Side-chain swaps in a minibinder for a DUF5615 protein

The target is a DUF5615 domain-containing protein from Alphaproteobacteria.

Target sequence: MLRLLLDECLSPTLVARAQARGVDATHVRFLGKAGYQDYNLIDIILAGEYCFVTNNARDFLKLFAEVEWHDGLVIILPQTRLAEQIVLFEAALDFVGGLDHTINRVVEVHSATDIRLSNLPPDELR

Starting binder sequence: MSEAERRVVYFTEYYPLVEKAVAEAFDLGDDDAIDASDELVFRYLQARMGGVEISAEEFVRRQ

Computed backbone of the complex, before any changes:
Amino acid sequence: MLRLLLDECLSPTLVARAQARGVDATHVRFLGKAGYQDYNLIDIILAGEYCFVTNNARDFLKLFAEVEWHDGLVIILPQTRLAEQIVLFEAALDFVGGLDHTINRVVEVHSATDIRLSNLPPDELR
Amino acid sequence: MSEAERRVVYFTEYYPLVEKAVAEAFDLGDDDAIDASDELVFRYLQARMGGVEISAEEFVRRQ
């Protein structure tokens, strides 16, 4: 079952939106992990089997590239006010909800209508 | 239910109450009330889980 963990830089309000849509979601602030550096957070993400949601593409693509197995990475690329962040996040929820699985996938949200899917690591061996 | 899970449940319950209180207190439209509410919902949650008996409306007025 899909479980989302939202990065510190995203509003905790997004969790309420996911829960209202029946999506199991939490935020690093609710886990008491706000302020953790990215490289310390990766172990929590993997151990909890979270699909991780962030707006920090560079740092997390780098970290997830070193991981053999993960439950998905969702990147909301535009830096926006909260009202628009909600729109982008809900578009991401719709997109991810249509996938058969999120394992080793990266979902890049460029806009509410431009969402791109790729594999990390590349789907050559698995 | 874990404490983290309880916080999510209460946060989800409180979010629309605080947003409505902010919209009414400051005469804001939906998008502006959303933006203005962001951190206040979390502070309200912390107060309520800390045992403070207060409505969202009164909490917002005191901010």

All structures here are computed, and every statement about binding is a prediction from a modeled interface, not a measurement.

Step 1. Problem: F42, in the starting binder's second helix, rests against target R29 and F30. What does the swap F42W do? Solution: It is expected to enhance affinity, and this variant becomes the reference, the best design so far and the basis for further swaps. W42 keeps both partners, and its broader ring may cover them better, although binder V8 loses target T26.

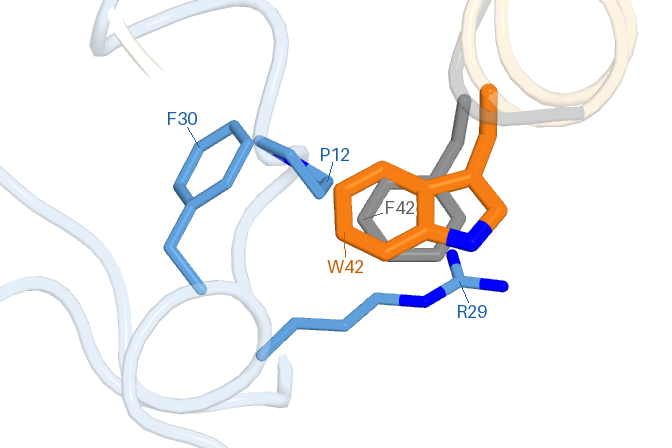
F42W beside target R29 and F30, with the old side chain gray, the new one orange and target residues blue. Here and below, any dashes link polar atoms that lie close in one sampled model; some don't hold up in repeat predictions, and the text doesn't count them.

Step 2. Problem: F11 in binder helix 1 touches target P12, T13, A16 and F30, while I34 in helix 2 touches target L82 and A83. How do F11Y and I34L fare? Solution: Predicted affinity is enhanced, and both swaps carry forward. Y11 leaves A16 but hydrogen-bonds to the side chain and backbone of T13, and L34 adds target I86. Binder D31, D35 and D38 each lose a hydrogen bond. Neither swap can be credited alone.

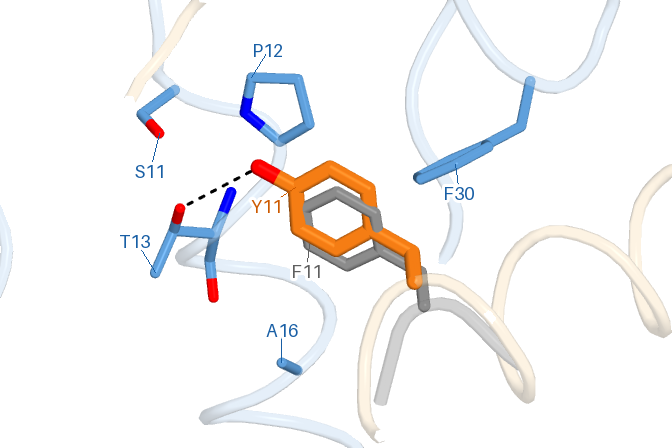
F11Y near target P12, T13, A16 and F30.

Step 3. Problem: Binder Y15, in helix 1, lies against target T13 and A16, while A36 in helix 2 has no lasting target contact. What follows from Y15L and A36K? Solution: The pair is expected to enhance affinity and joins the reference. L15 touches only T13, and K36 finds no steady partner, so the contacts do not explain the gain.

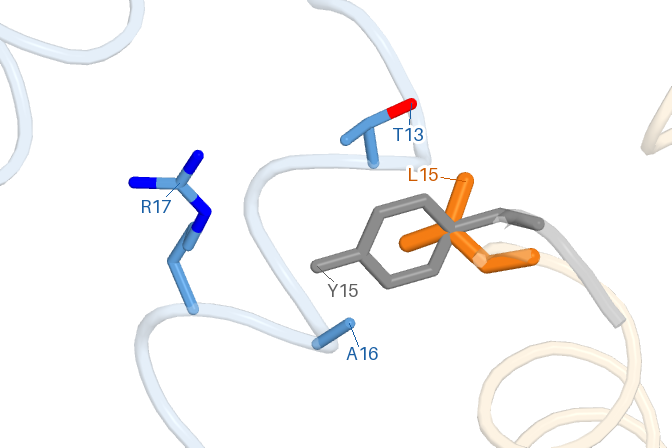
Y15L beside target T13, A16 and R17.

Step 4. Problem: Binder V8, in helix 1, contacts target V15 and F30, and Y11 meets target P12, T13 and F30. What about V8Y with Y11S? Solution: Affinity is expected to be greatly reduced, so the reference stays. The variant has no reliable placement on the target. Tyrosine may crowd position 8, or serine may leave a gap where the ring was.

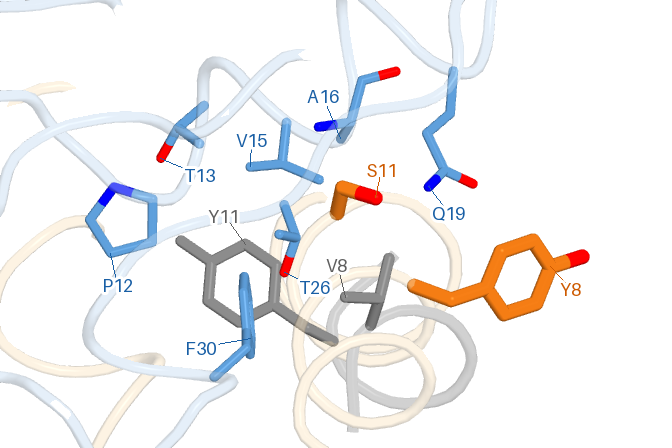
V8Y and Y11S laid onto the reference pose, near target P12, T13, V15 and F30.

Step 5. Problem: Binder E19, in helix 1, has no steady target partner, whereas W42 covers target R29 and F30. What happens with E19S and W42D? Solution: They are expected to reduce affinity sharply and are dropped. The bound arrangement is uncertain. A small, charged aspartate is plausibly a poor substitute for the aromatic surface, though E19S may contribute.

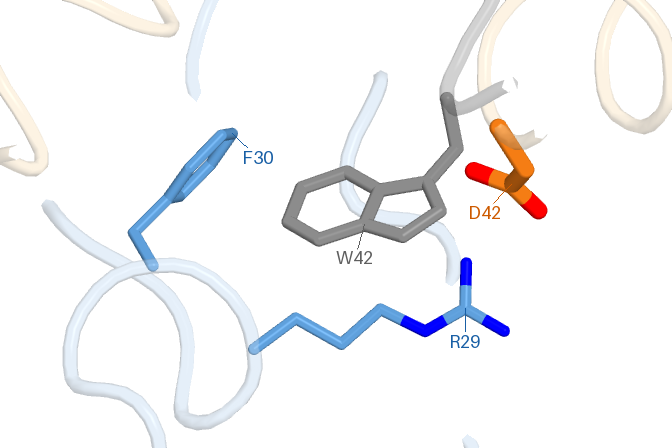
W42D overlaid on the reference pose beside target R29 and F30.

Step 6. Problem: In binder helix 2, D31 touches target A83, and D35 forms a salt bridge with target R81 and a hydrogen bond to the backbone of target L82. What do D31W and D35W bring? Solution: A large reduction in affinity is predicted, and neither is kept. No dependable pose emerges. Tryptophan cannot supply the negative charge of D35, and two bulky rings may be hard to accommodate.

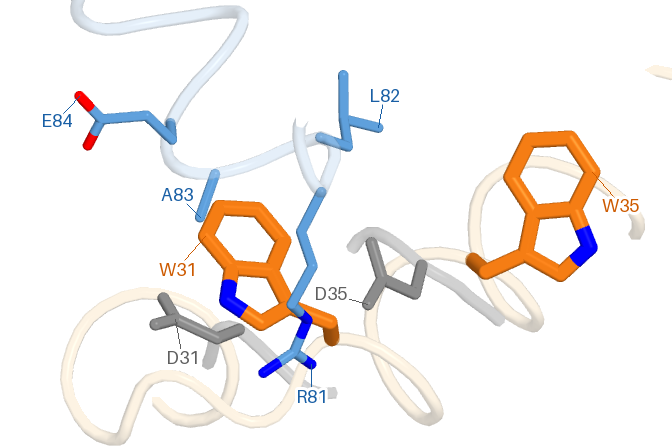
D31W and D35W laid onto the reference pose near target R81, L82 and A83.

Step 7. Problem: Binder R7, in helix 1, leans on target F30, and D32 in helix 2 pairs with target R81. How does R7E with D32S compare? Solution: Expected affinity is much reduced, leaving the reference unchanged. The model cannot place this binder with confidence. Serine cannot form the salt bridge, and glutamate may suit an aromatic neighbor less well than arginine does.

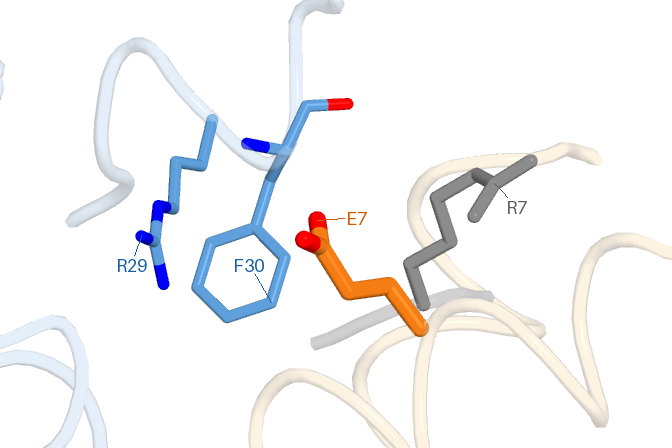
R7E superposed on the reference pose beside target R29 and F30.

Step 8. Problem: Binder L15 touches target T13, while D38 in helix 2 hydrogen-bonds to target S11 and rests on target L82. What is the effect of L15R and D38Y? Solution: They are expected to reduce affinity greatly and are set aside. New contacts cannot be assigned reliably. Tyrosine may be too long to preserve the S11 bond, but the arginine could also be responsible.

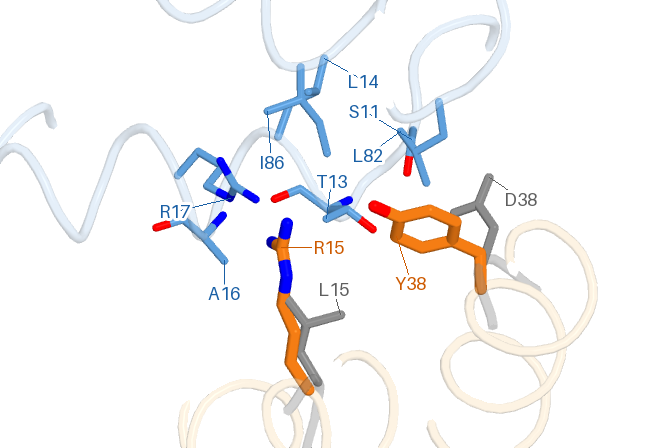
L15R and D38Y laid onto the reference pose near target S11, T13, R17 and L82.

Step 9. Problem: R6, in binder helix 1, makes no sustained contact with the target. What does R6L do? Solution: This swap is expected to reduce affinity steeply and is not kept. The binder shifts: L6 reaches target F30, and binder E3 engages target T26, F30 and L31. Meanwhile, binder A4 leaves L31, V8 leaves F30, and Y11 loses its bond to the target T13 backbone. The shifted pose may suit Y11 poorly.

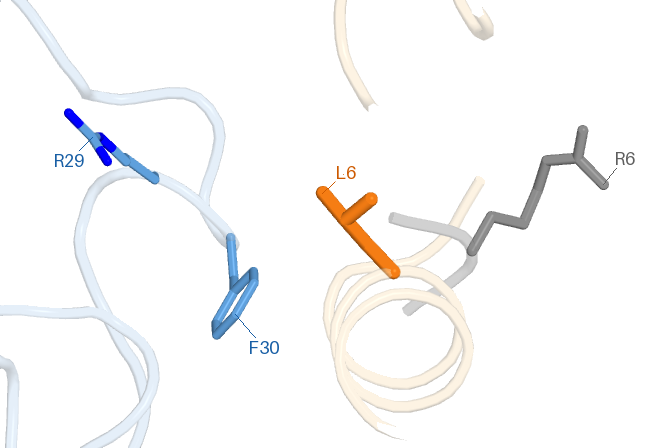
R6L near target R29 and F30, with the old binder laid onto the new pose.

Step 10. Problem: Binder R7 and V8 both touch target F30, and V8 also meets target V15. How do R7L and V8H fare? Solution: Predicted affinity is greatly reduced, so the reference holds. Both new residues keep the same partners, while binder L34 loses target I86. These modest contact changes do not account for so large a drop.

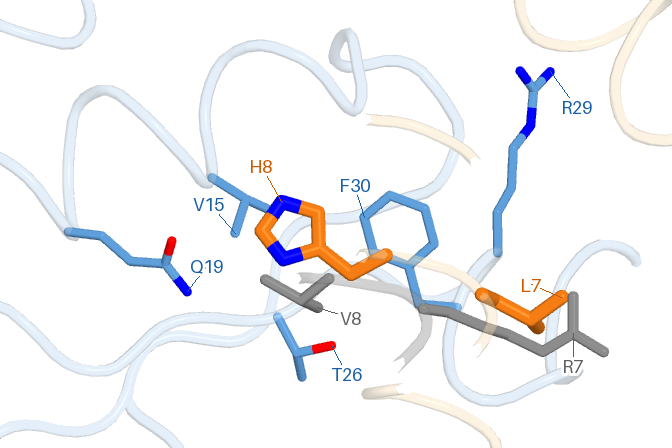
R7L and V8H with target V15, Q19, T26 and F30.

Step 11. Problem: Binder D31 sits against target A83, and D38 engages target S11 and L82. What comes of D31Y and D38H? Solution: The pair is expected to reduce affinity severely and is discarded. Its position on the target is unresolved. As in steps 6 and 8, rings replace small acidic residues, suggesting that size or charge matters here, though neither position is tested alone.

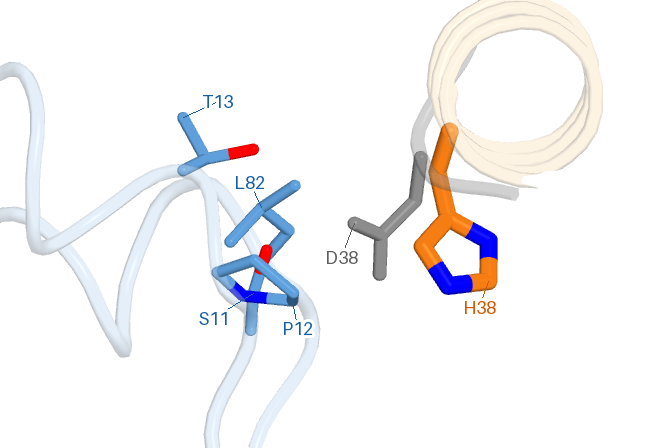
D38H overlaid on the reference pose near target S11, T13 and L82.

Step 12. Problem: Binder D32 forms a salt bridge with target R81, and L34 nestles against target L82, A83 and I86. What about D32P with L34S? Solution: A steep reduction in affinity is expected, and the reference stands. No trustworthy pose is found. Proline removes the charge and may disturb the helix, while serine offers little to a hydrophobic patch.

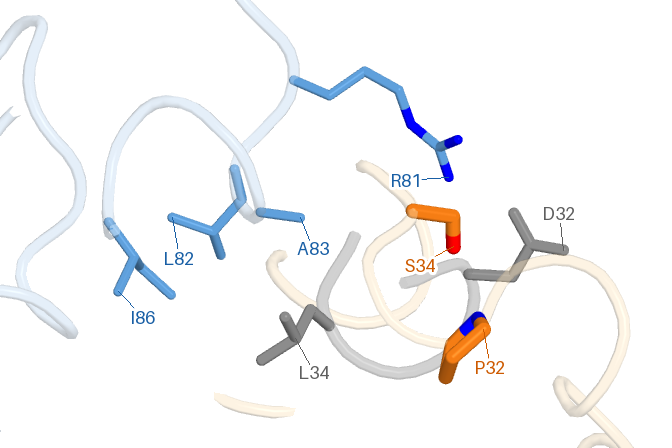
D32P and L34S laid onto the reference pose beside target R81, L82, A83 and I86.

Step 13. Problem: Binder V8 meets target V15 and F30, while D35 bonds to target R81 and the L82 backbone. What do V8M and D35R do? Solution: They are expected to reduce affinity greatly, and neither carries forward. The model settles on no clear arrangement. Arginine facing R81 could turn attraction into repulsion, although the longer methionine may also fit poorly.

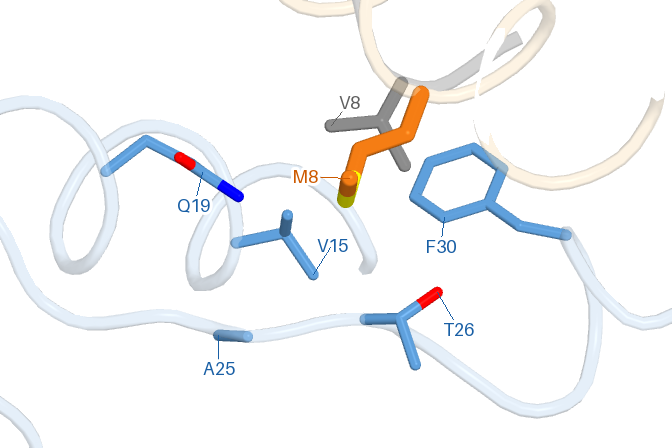
V8M near target V15, Q19, T26 and F30.

Step 14. Problem: Binder R6 lacks a steady target contact, while Y11 touches target P12, T13 and F30 and hydrogen-bonds to T13. How does R6L fare together with Y11F? Solution: This combination is expected to enhance affinity and becomes the reference. The pose shifts, with L6 on F30 and F11 against target P12, T13, V15, A16 and F30. Binder E3 gains target T26 and F30, while binder A4, V8 and L34 lose target L31, F30 and I86, respectively. Only Y11F separates this variant from step 9, so phenylalanine is favored when L6 is present, perhaps because a ring without a hydroxyl settles better into the shifted site.

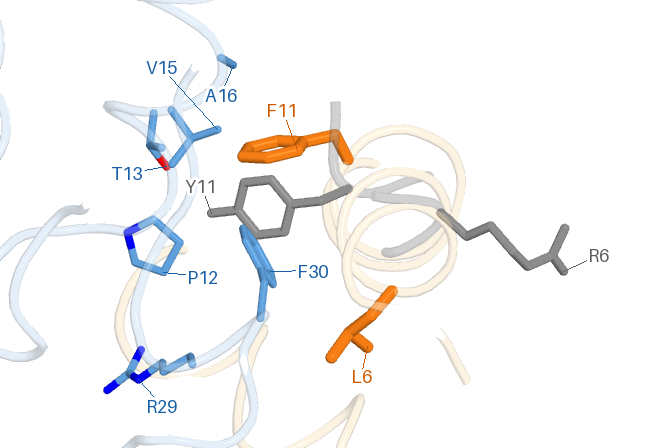
R6L and Y11F with target P12, T13, V15, A16 and F30.

Step 15. Problem: Binder D35 lies along target R81, pairs with its charge and hydrogen-bonds to the target L82 backbone. What does D35P do? Solution: Affinity is expected to be sharply reduced, and the swap is rejected. No reliable bound structure results. This single swap shows that position 35 matters, but the cause could be lost bonds, a distorted helix or both.

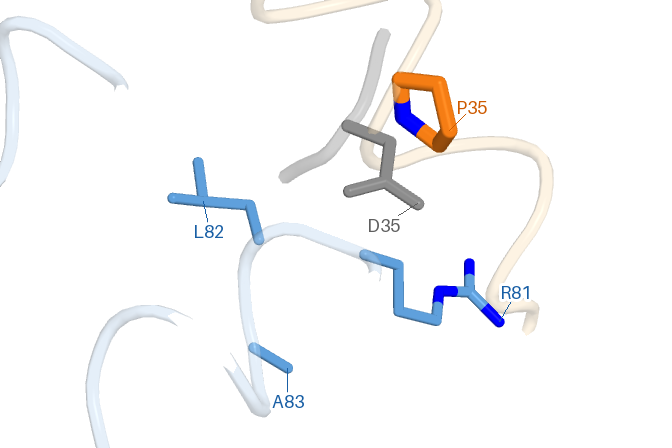
D35P laid onto the reference pose beside target R81, L82 and A83.

Step 16. Problem: Binder L6 and W42 both contact target F30, and W42 also meets target R29. What follows from L6I and W42E? Solution: The prediction is for much reduced affinity, so the reference remains. The binder's placement is uncertain. As in step 5, an acid replaces the tryptophan and probably sacrifices packing, though isoleucine's different branching may matter too.

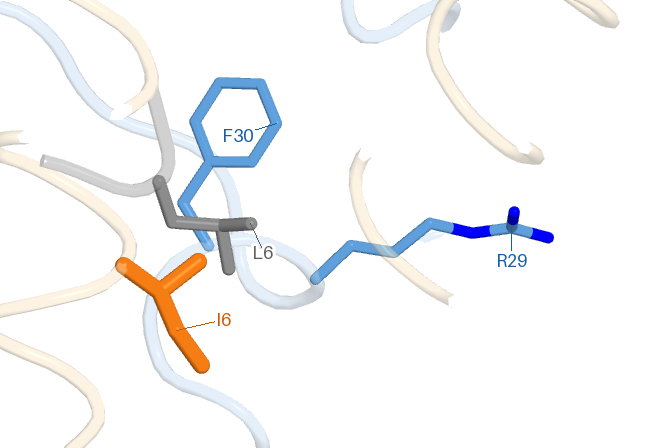
L6I beside target R29 and F30.

Step 17. Problem: E3, in binder helix 1, hydrogen-bonds to target T26 and lies against target T26, F30 and L31. How does E3Q compare? Solution: It is expected to reduce affinity and is not adopted. Q3 keeps F30 and L31 but trades T26 for a bond to the L31 backbone. Binder R7 leaves target V15 and bonds to the target A25 backbone. The charged glutamate may be the better partner for the T26 hydroxyl.

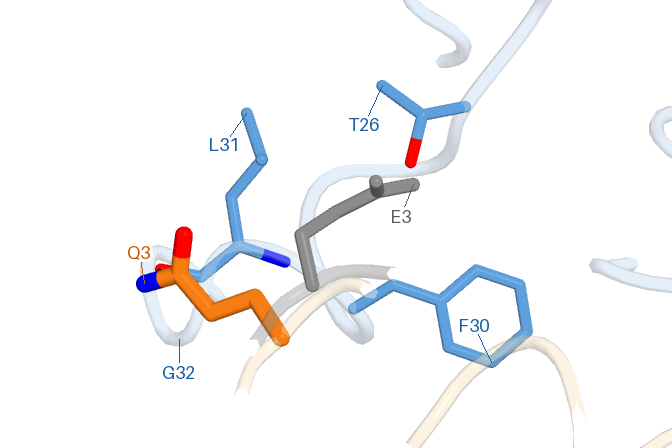
E3Q with target T26, F30 and L31.

Step 18. Problem: Binder D31 only grazes target R81 and A83, while D35 holds target R81 and the L82 backbone. What do D31E and D35E change? Solution: Expected affinity is reduced, and both aspartates stay. E31 rests on A83, and E35 keeps both bonds while adding packing against L82, but binder L34 loses A83. Since charge is preserved, the extra length may disturb the local fit.

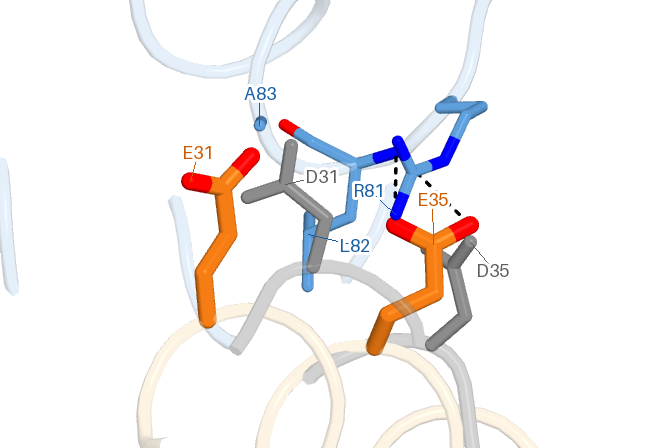
D31E and D35E near target R81, L82 and A83.

Step 19. Problem: Binder E3 touches target T26, F30 and L31, with a hydrogen bond to T26. What happens with E3M? Solution: The swap is expected to reduce affinity, so the reference is retained. M3 keeps F30 and L31 but loses T26. Binder R7 changes partners as in step 17, and binder W42 loses F30. Both replacements for E3 give up T26, suggesting that this contact is valuable.

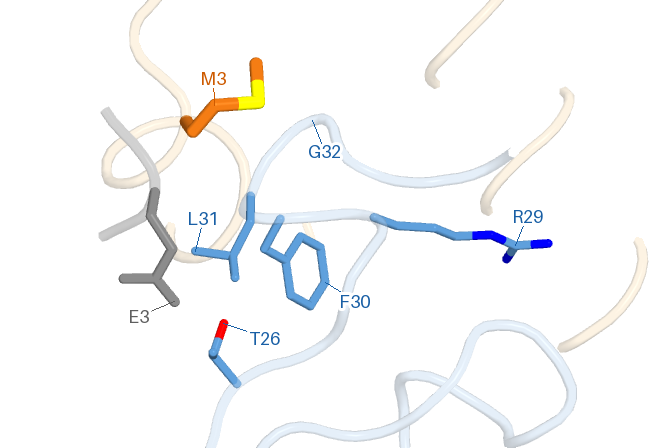
E3M with target T26, F30 and L31.

The best design overall comes from step 14. It differs from the start by R6L, Y15L, I34L, A36K and F42W, which together are expected to enhance affinity greatly, and its interface is modeled with confidence.

Final binder sequence: MSEAELRVVYFTEYLPLVEKAVAEAFDLGDDDALDKSDELVWRYLQARMGGVEISAEEFVRRQ

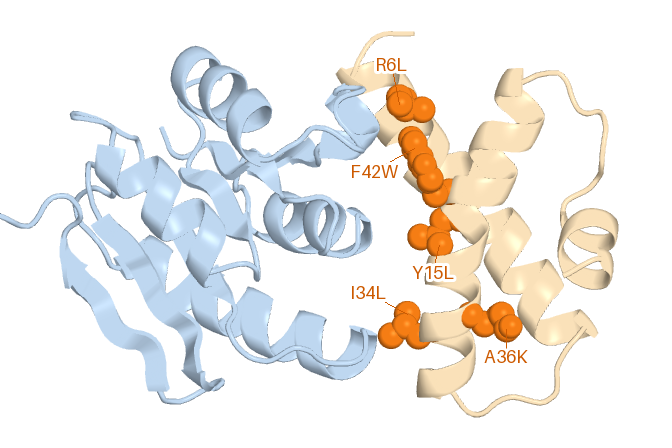
The final complex, with the target pale blue, the binder pale orange and side chains that differ from the start as orange spheres.

The predictions favor a binder that surrounds target F30, using E3, L6, R7, Y10 and F11 from helix 1 and W42 from helix 2. Position 42 does best with a large aromatic ring, and position 3 with a glutamate that bonds to target T26. Leucine at position 6 calls for phenylalanine at 11, spread across target P12, T13, V15 and A16.

Along helix 2, they favor short acidic side chains facing the target's loops: D32 and D35 for target R81, and D38 for target S11. A hydrophobic residue at position 34 covers target L82 and A83. Swaps to avoid are proline at 35, glutamine or methionine at 3, and leucine at 6 alongside tyrosine at 11. Paired swaps give less certain warnings against acids at 42, larger residues at 8, replacing R7, serine at 11 or 34, and lengthening or removing the aspartates at 31, 32, 35 and 38.